The target is phosphopantetheine adenylyltransferase, an enzyme of coenzyme A biosynthesis, from Liquorilactobacillus hordei: MKAVFPGSFDPITCGHLDLIKRASLIFDEIVVLVMTNTNKSGLFSNVERVALIENEVRNIENVAVESRENVLTVQAAKDLQAQVILRGLRSSRDFLYETDIAAINKKLSPGLETLFIPTDKDYGHISSSLIKEVAKFGGNLDGLVPLNVEAALKDKLI

We start from this 63-residue minibinder: MRRRYAEYRVEPFADGPTPVITLSDRPYDPAERDADGNPVLDRDYILVAPGSDPARIRLRAPR

Predicted starting complex, target first:
Amino acid sequence: MKAVFPGSFDPITCGHLDLIKRASLIFDEIVVLVMTNTNKSGLFSNVERVALIENEVRNIENVAVESRENVLTVQAAKDLQAQVILRGLRSSRDFLYETDIAAINKKLSPGLETLFIPTDKDYGHISSSLIKEVAKFGGNLDGLVPLNVEAALKDKLI
Amino acid sequence: MRRRYAEYRVEPFADGPTPVITLSDRPYDPAERDADGNPVLDRDYILVAPGSDPARIRLRAPR
Repeated sequence: MKAVFPGSFDPITCGHLDLIKRASLIFDEIVVLVMTNTNKSGLFSNVERVALIENEVRNIENVAVESRENVLTVQAAKDLQAQVILRGLRSSRDFLYETDIAAINKKLSPGLETLFIPTDKDYGHISSSLIKEVAKFGGNLDGLVPLNVEAALKDKLI
Repeated sequence: MRRRYAEYRVEPFADGPTPVITLSDRPYDPAERDADGNPVLDRDYILVAPGSDPARIRLRAPR
């Protein structure tokens, strides 16, 4: 069974990487899918986000990294021949939000299933937005992002 | 390679009954609650979104 794991990944965090590694053990294939919008202002470009993710997952045989811009998640899942959208949950609040999105996605593509994978409690408060704020003020990023992501954040934010 | 259809249970979670697939030998404990009174989100659970069909889910089980 092939799943897509969509997100902005601006940048990928240790929470994301934990979810990808756990999902790789239970699906036949995982596509980490960088989703962007031309109206967004992100820290990293699509190419940079893909490269940062690929560096962390290149040794995982059944994980691929792709990007899509200005398309619906369900359309990208169809193009990639995936049967499942995989979403992370950090809390009960995430569940309510993700359930609403999953209902819309099911209406748009009835053949597509949505699964939620809980974030490990050690990563439950990590977000790309928080990571960028910590980096901006020179905070310690140990255990929040992979080492290459930490280096890339420092290069962007000097 | 062995594909295993994981057993699921329908549990109260947030907005109502939710299929839960357990990935470990530790059974799902519906009595565990967080500080807000919600079911604990264990890393070894997979939740099936409302409207999705748990009978269509086929996950790998490593030997």

The site centers on a target strand running from E113 to P118. The binder lays its second strand alongside, with backbone hydrogen bonds from its L47 to target F116 and from its A49 to target T114. On one side lie the target's F95 and T99; on the other are its I26 and F27, with charged D18, R22, D28 and D120 around the rim. All the structures and effects on binding we discuss come from a prediction model, and none from laboratory measurement.

## Variant 1: position 43

Changing the binder's R to E at position 43 scores level with the starting design. The arginine forms salt bridges with target D18 and D120, but also sits near the positive target R22. Glutamate gives up both bridges and faces a like charge in D120, while keeping the backbone hydrogen bond to R22. With such mixed charges nearby, either side chain may meet offsetting attraction and repulsion.

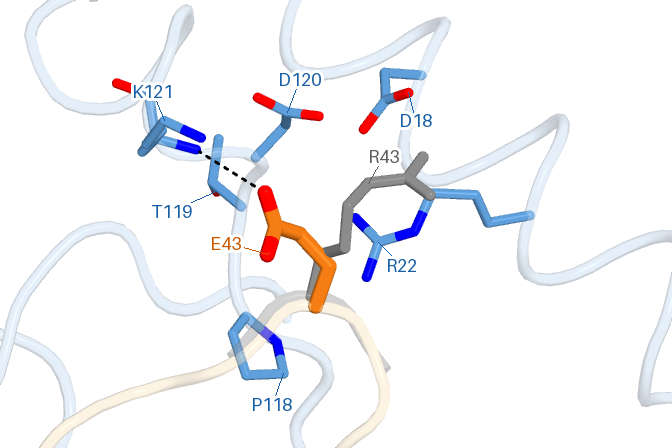
R to E at position 43 near target D18, R22 and D120, with the old side chain gray, the new one orange and target residues blue. Each close-up shows one of several predicted models, with close polar atoms joined by dashes; the text counts only contacts that most of the models share.

## Variant 2: position 47

L to I at position 47 is computed to be neutral. Isoleucine, which branches closer to the backbone, loses leucine's contacts with target F95 and P118 but retains the packing and backbone hydrogen bond with F116. That suggests F116 is the partner that matters most here.

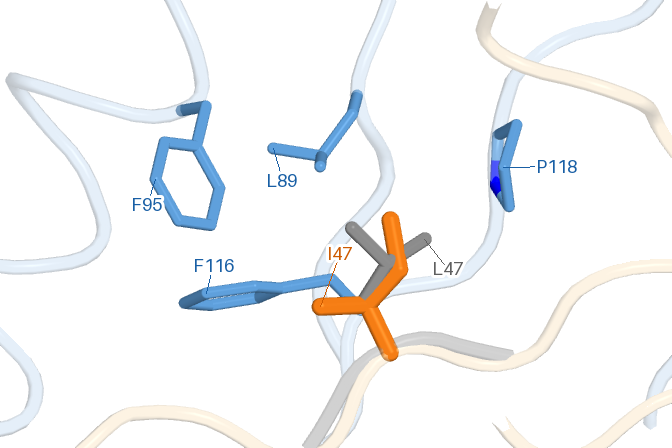
L to I at position 47, with target L89, F95, F116 and P118.

## Variant 3: positions 43 and 60

Next come R to P at position 43 and R to P at position 60, and the pair is equivalent by the score to the starting design. Both residues lose their salt bridges. Binder P60, lacking an amide hydrogen, also drops the backbone bond to target I26, though it still rests against that residue. These rim interactions appear dispensable, perhaps helped by new packing of binder R3 on target L25 and binder Y45 on target P118.

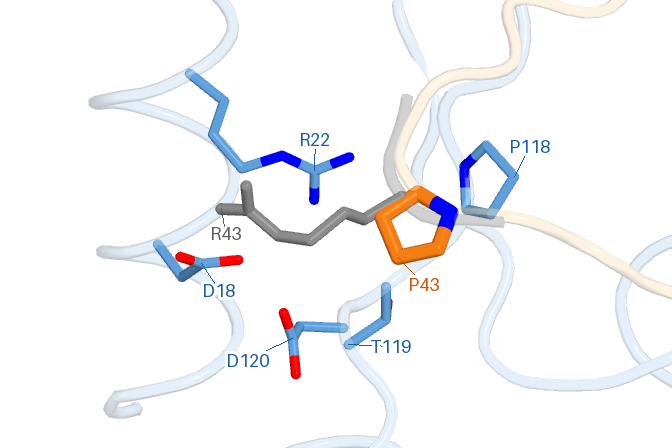
R to P at position 43, with target D18, R22 and D120.

## Variant 4: position 42

D to Q at position 42 scores far below the starting design. The model can no longer place the binder with confidence. Since the aspartate only grazes target P118, its contacts do not explain this; it may help shape the binder loop leading into the pairing strand.

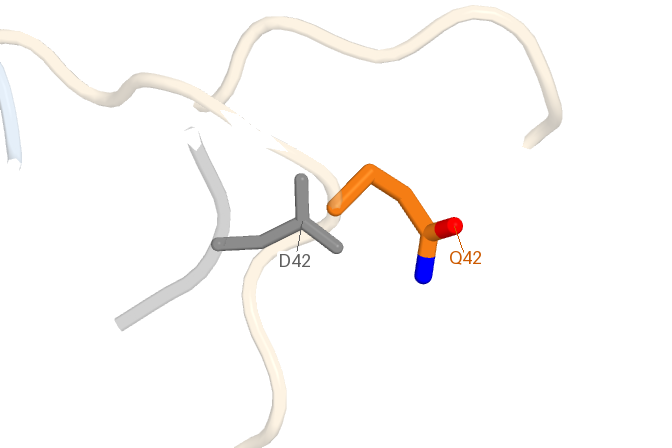
D to Q at position 42, with the variant laid onto the earlier design's pose.

## Variant 5: positions 13, 15, 50 and 51

This variant combines F to T at position 13, D to T at 15, P to V at 50 and G to N at 51. It is computed to be strongly unfavorable, with no reliable docking. The original F13, D15 and P50 lie against target F95, L96 and T99, respectively. Losing an aromatic contact could matter, as could replacing a proline and glycine that may shape a turn, but we cannot separate these effects.

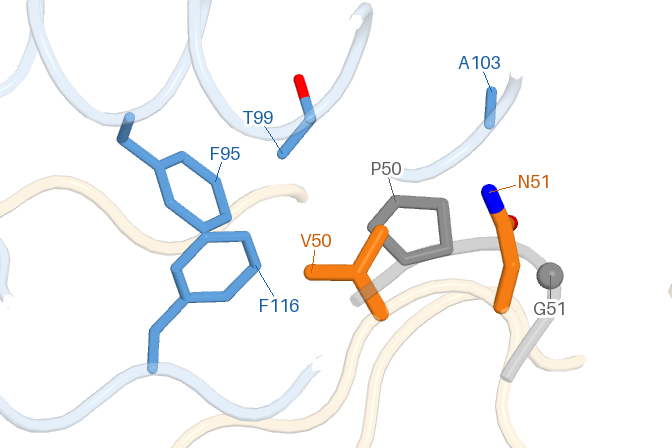
P to V at position 50 and G to N at 51, with target F95, T99, A103 and F116.

## Variant 6: positions 3, 49, 50 and 56

R to H at position 3, A to V at 49, P to G at 50 and R to F at 56 are together far inferior by the score. No dependable pose emerges. The mutations remove the arginines that pair with target D28 and E113, and alter the residues sitting on target T114, F116 and T99. Any of these changes could contribute.

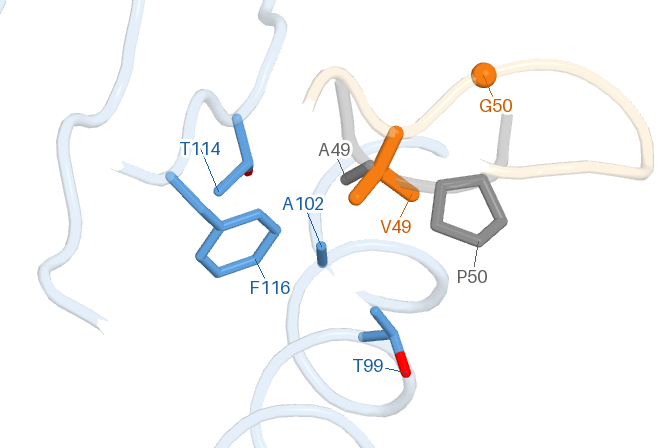
A to V at position 49 and P to G at 50, with target T99, A102, T114 and F116.

## Variant 7: positions 1, 13, 44 and 60

With M to N at position 1, F to W at 13, D to S at 44 and R to E at 60, the design scores about the same as the start. The larger tryptophan keeps target F95 and also reaches S92. Binder E60 replaces a salt bridge to target D28 with a like-charge approach, yet holds the backbone bond to I26. The new residues at 1 and 44 make no lasting contact. Again, that salt bridge seems optional, although gains and losses may cancel.

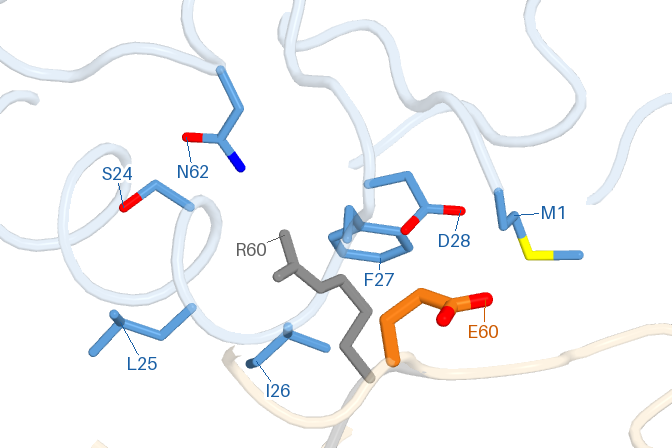
R to E at position 60, with target I26, F27 and D28.

## Variant 8: positions 15, 49, 50 and 62

D to N at position 15, A to Q at 49, P to K at 50 and P to F at 62 are jointly computed to be unfavorable. Binder Q49 keeps its backbone bond to target T114 and reaches A102, but stops packing on T114 and F116. Binder K50 leaves target T99, while binder S52 and D53 lose hydrogen bonds to the target strand. Binder N15 still touches target L96, and F62 has no stable partner. Loosening at the strand's end plausibly outweighs new polar contacts with target S92 and R93.

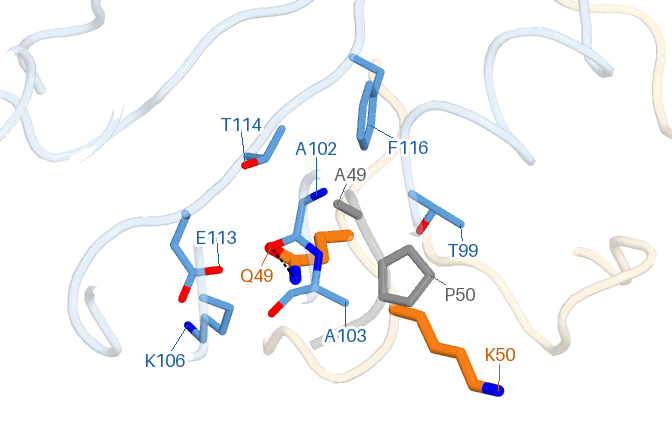
A to Q at position 49 and P to K at 50, with target T99, A102, T114 and F116.

## Variant 9: position 48

V to I at position 48 scores above the starting design and becomes the best design so far. Both side chains pack on target L115. Isoleucine retains the branching that suits a strand and adds one carbon, which probably fills this hydrophobic contact more fully.

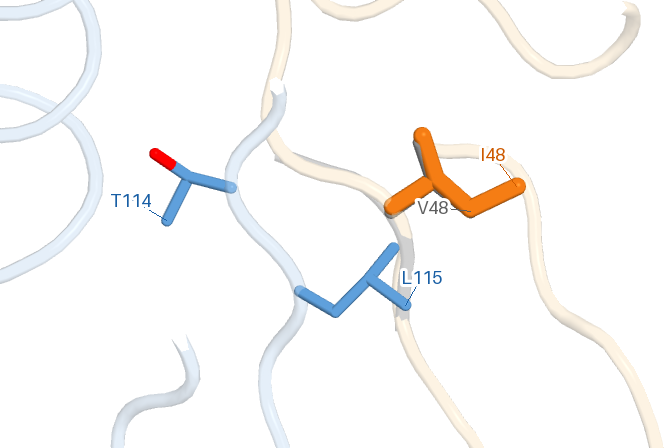
V to I at position 48, with target T114 and L115.

## Variant 10: position 3

On that background, R to Y at position 3 is inferior by the score. The arginine by now has no persistent target contact, and tyrosine gains one with I26. Elsewhere a few polar contacts form, but binder L41 loses target S91 and P118, and binder R43 loses its bridge to target D18. The ring may be accommodated by shifting the binder at a cost.

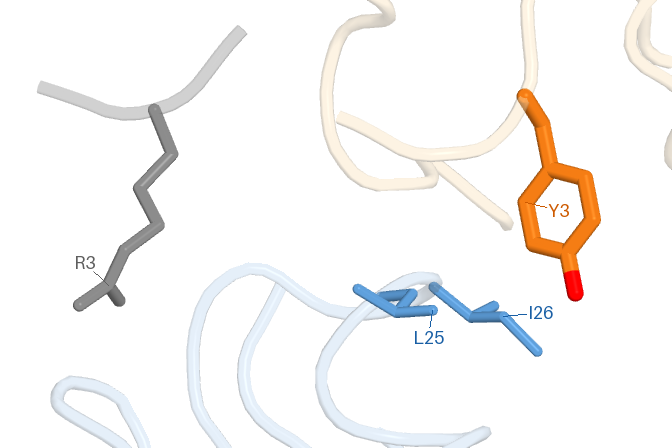
R to Y at position 3 beside target L25 and I26, with the old binder laid onto the new pose.

## Variant 11: positions 5, 46, 57 and 59

Y to E at position 5, I to K at 46, I to V at 57 and L to M at 59 score far below the best design so far. The binder's placement becomes uncertain. Lysine brings a charge to where I46 nestles among target I26, L115 and I117, and glutamate replaces a tyrosine that hydrogen-bonds to the acidic target D28. Both are plausible culprits, though the gentler mutations also alter residues touching target L115 and F27.

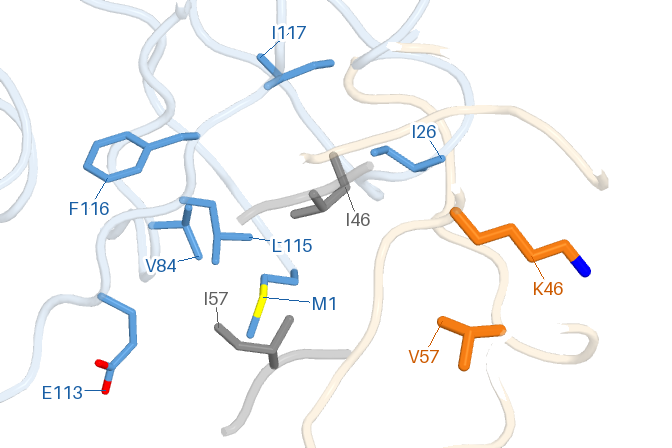
I to K at position 46 and I to V at 57 near target I26, L115 and I117, with the variant laid onto the earlier design's pose.

## Variant 12: positions 3, 43, 45 and 49

The combination of R to M at position 3, R to Y at 43, Y to F at 45 and A to H at 49 is computed to be highly unfavorable. It yields no convincing complex. Position 43 has already tolerated losing its salt bridges, and binder Y45 only brushes the target strand. Histidine may crowd the space alanine occupies against target T114 and F116, but it is not tested alone.

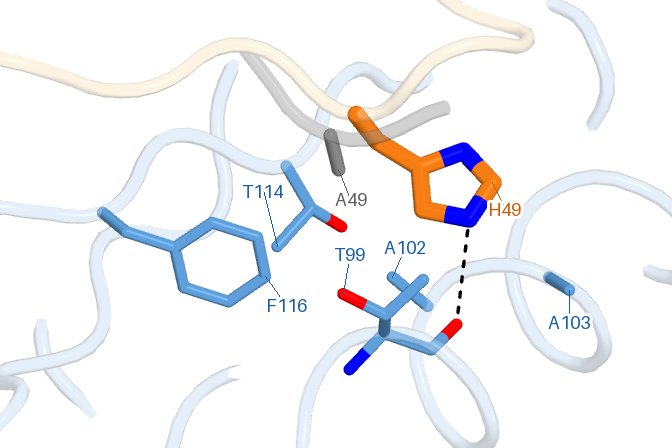
A to H at position 49, with target T99, A102, T114 and F116.

## Variant 13: positions 23 and 42

L to F at position 23 with D to S at 42 is much inferior by the score, and the model finds no trustworthy arrangement. Phenylalanine may be too bulky where leucine meets target I26. However, replacing binder D42 was enough on its own to produce a similar result, so that loop may again be responsible.

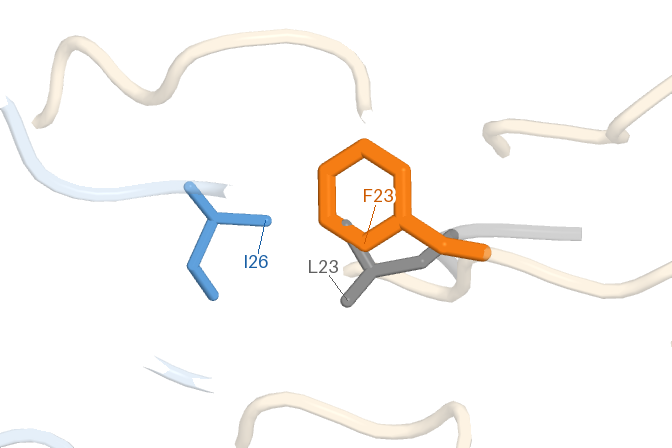
L to F at position 23, with target I26.

## Variant 14: positions 17 and 57

P to E at position 17 with I to V at 57 is computed to be favorable, and we carry both forward. Neither residue at 17 holds a target contact. The shorter valine keeps target L115 and releases E113, so the contacts offer no clear reason for the gain. Valine is evidently acceptable here, making it a less likely culprit in variant 11.

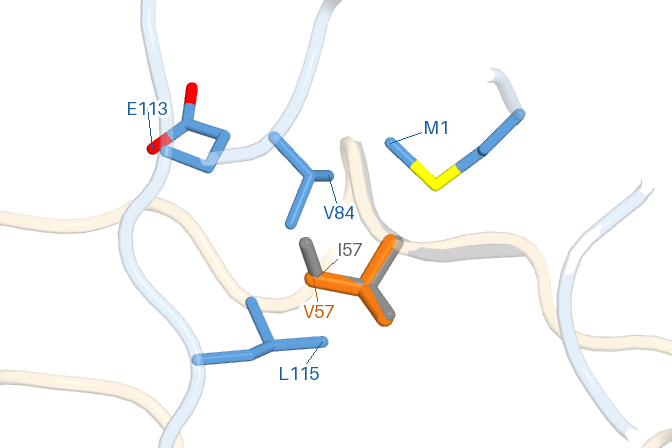
I to V at position 57, with target M1, V84, E113 and L115.

## Variant 15: positions 7, 19, 22 and 61

E to D at position 7, P to S at 19, T to N at 22 and A to V at 61 score above the best design so far, and all are kept. None of the new residues steadily touches the target. Binder L59 gains target L115 and binder R60 bridges to target D28, while binder Y5, L23 and L41 each shed a contact. The benefit is presumably indirect, through the binder's shape or seating.

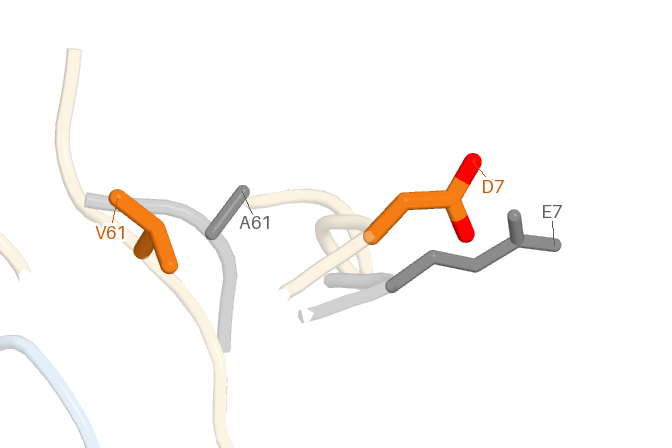
A to V at position 61 and E to D at 7.

## Variant 16: position 25

D to G at position 25 scores on a par with the best design so far, which stays unchanged. Neither residue engages the target, and this binder loop seems to tolerate the added flexibility.

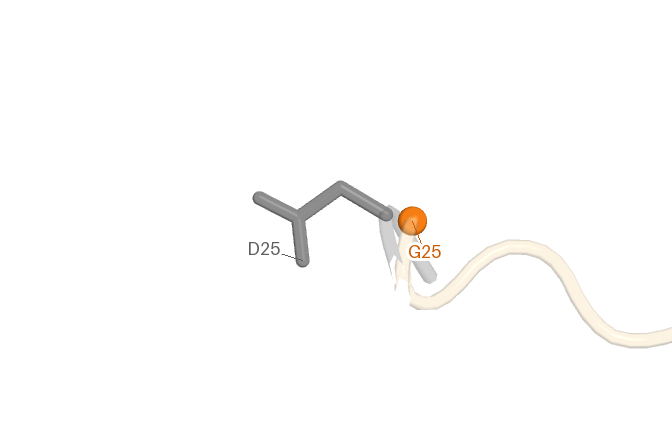
D to G at position 25.

## What the predictions favor

The overall best is variant 15, which scores far above the start and has a confidently predicted interface: MRRRYADYRVEPFADGETSVINLSDRPYDPAERDADGNPVLDRDYILIAPGSDPARVRLRVPR

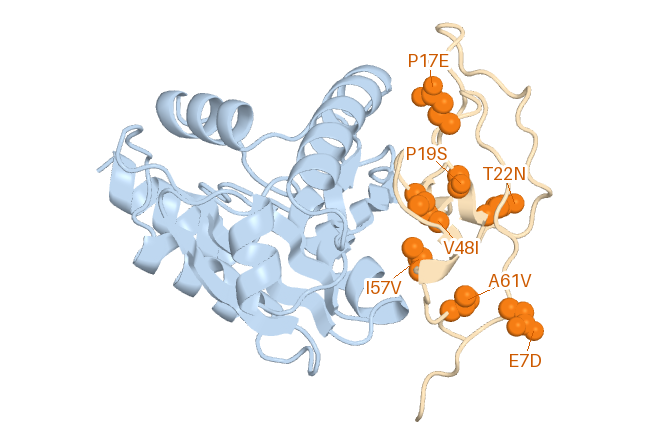
The final complex, with the target pale blue, the binder pale orange and side chains that differ from the start as orange spheres.

The predictions favor a binder that pairs with the target's strand, through backbone bonds from positions 47 and 49 to target F116 and T114. Hydrophobic residues at 46, 48, 57 and 59 gather around target L115, and isoleucine at 48 is the one improvement traced to a single mutation. Position 47 accepts leucine or isoleucine, and an aromatic at 13 covers target F95. Binder S52, D53 and R56 supply polar partners for target E113.

The modelled results also favor keeping aspartate at 42, small alanine at 49 and proline at 50. Avoid tyrosine at 3, and be wary of charge at 46 or bulk at 23, remembering that the evidence for 23, 46, 49 and 50 comes only from combined mutations. The rim salt bridges at 43 and 60 appear to add little predicted affinity; this target seems chiefly to want a well-seated strand with close hydrophobic packing around it.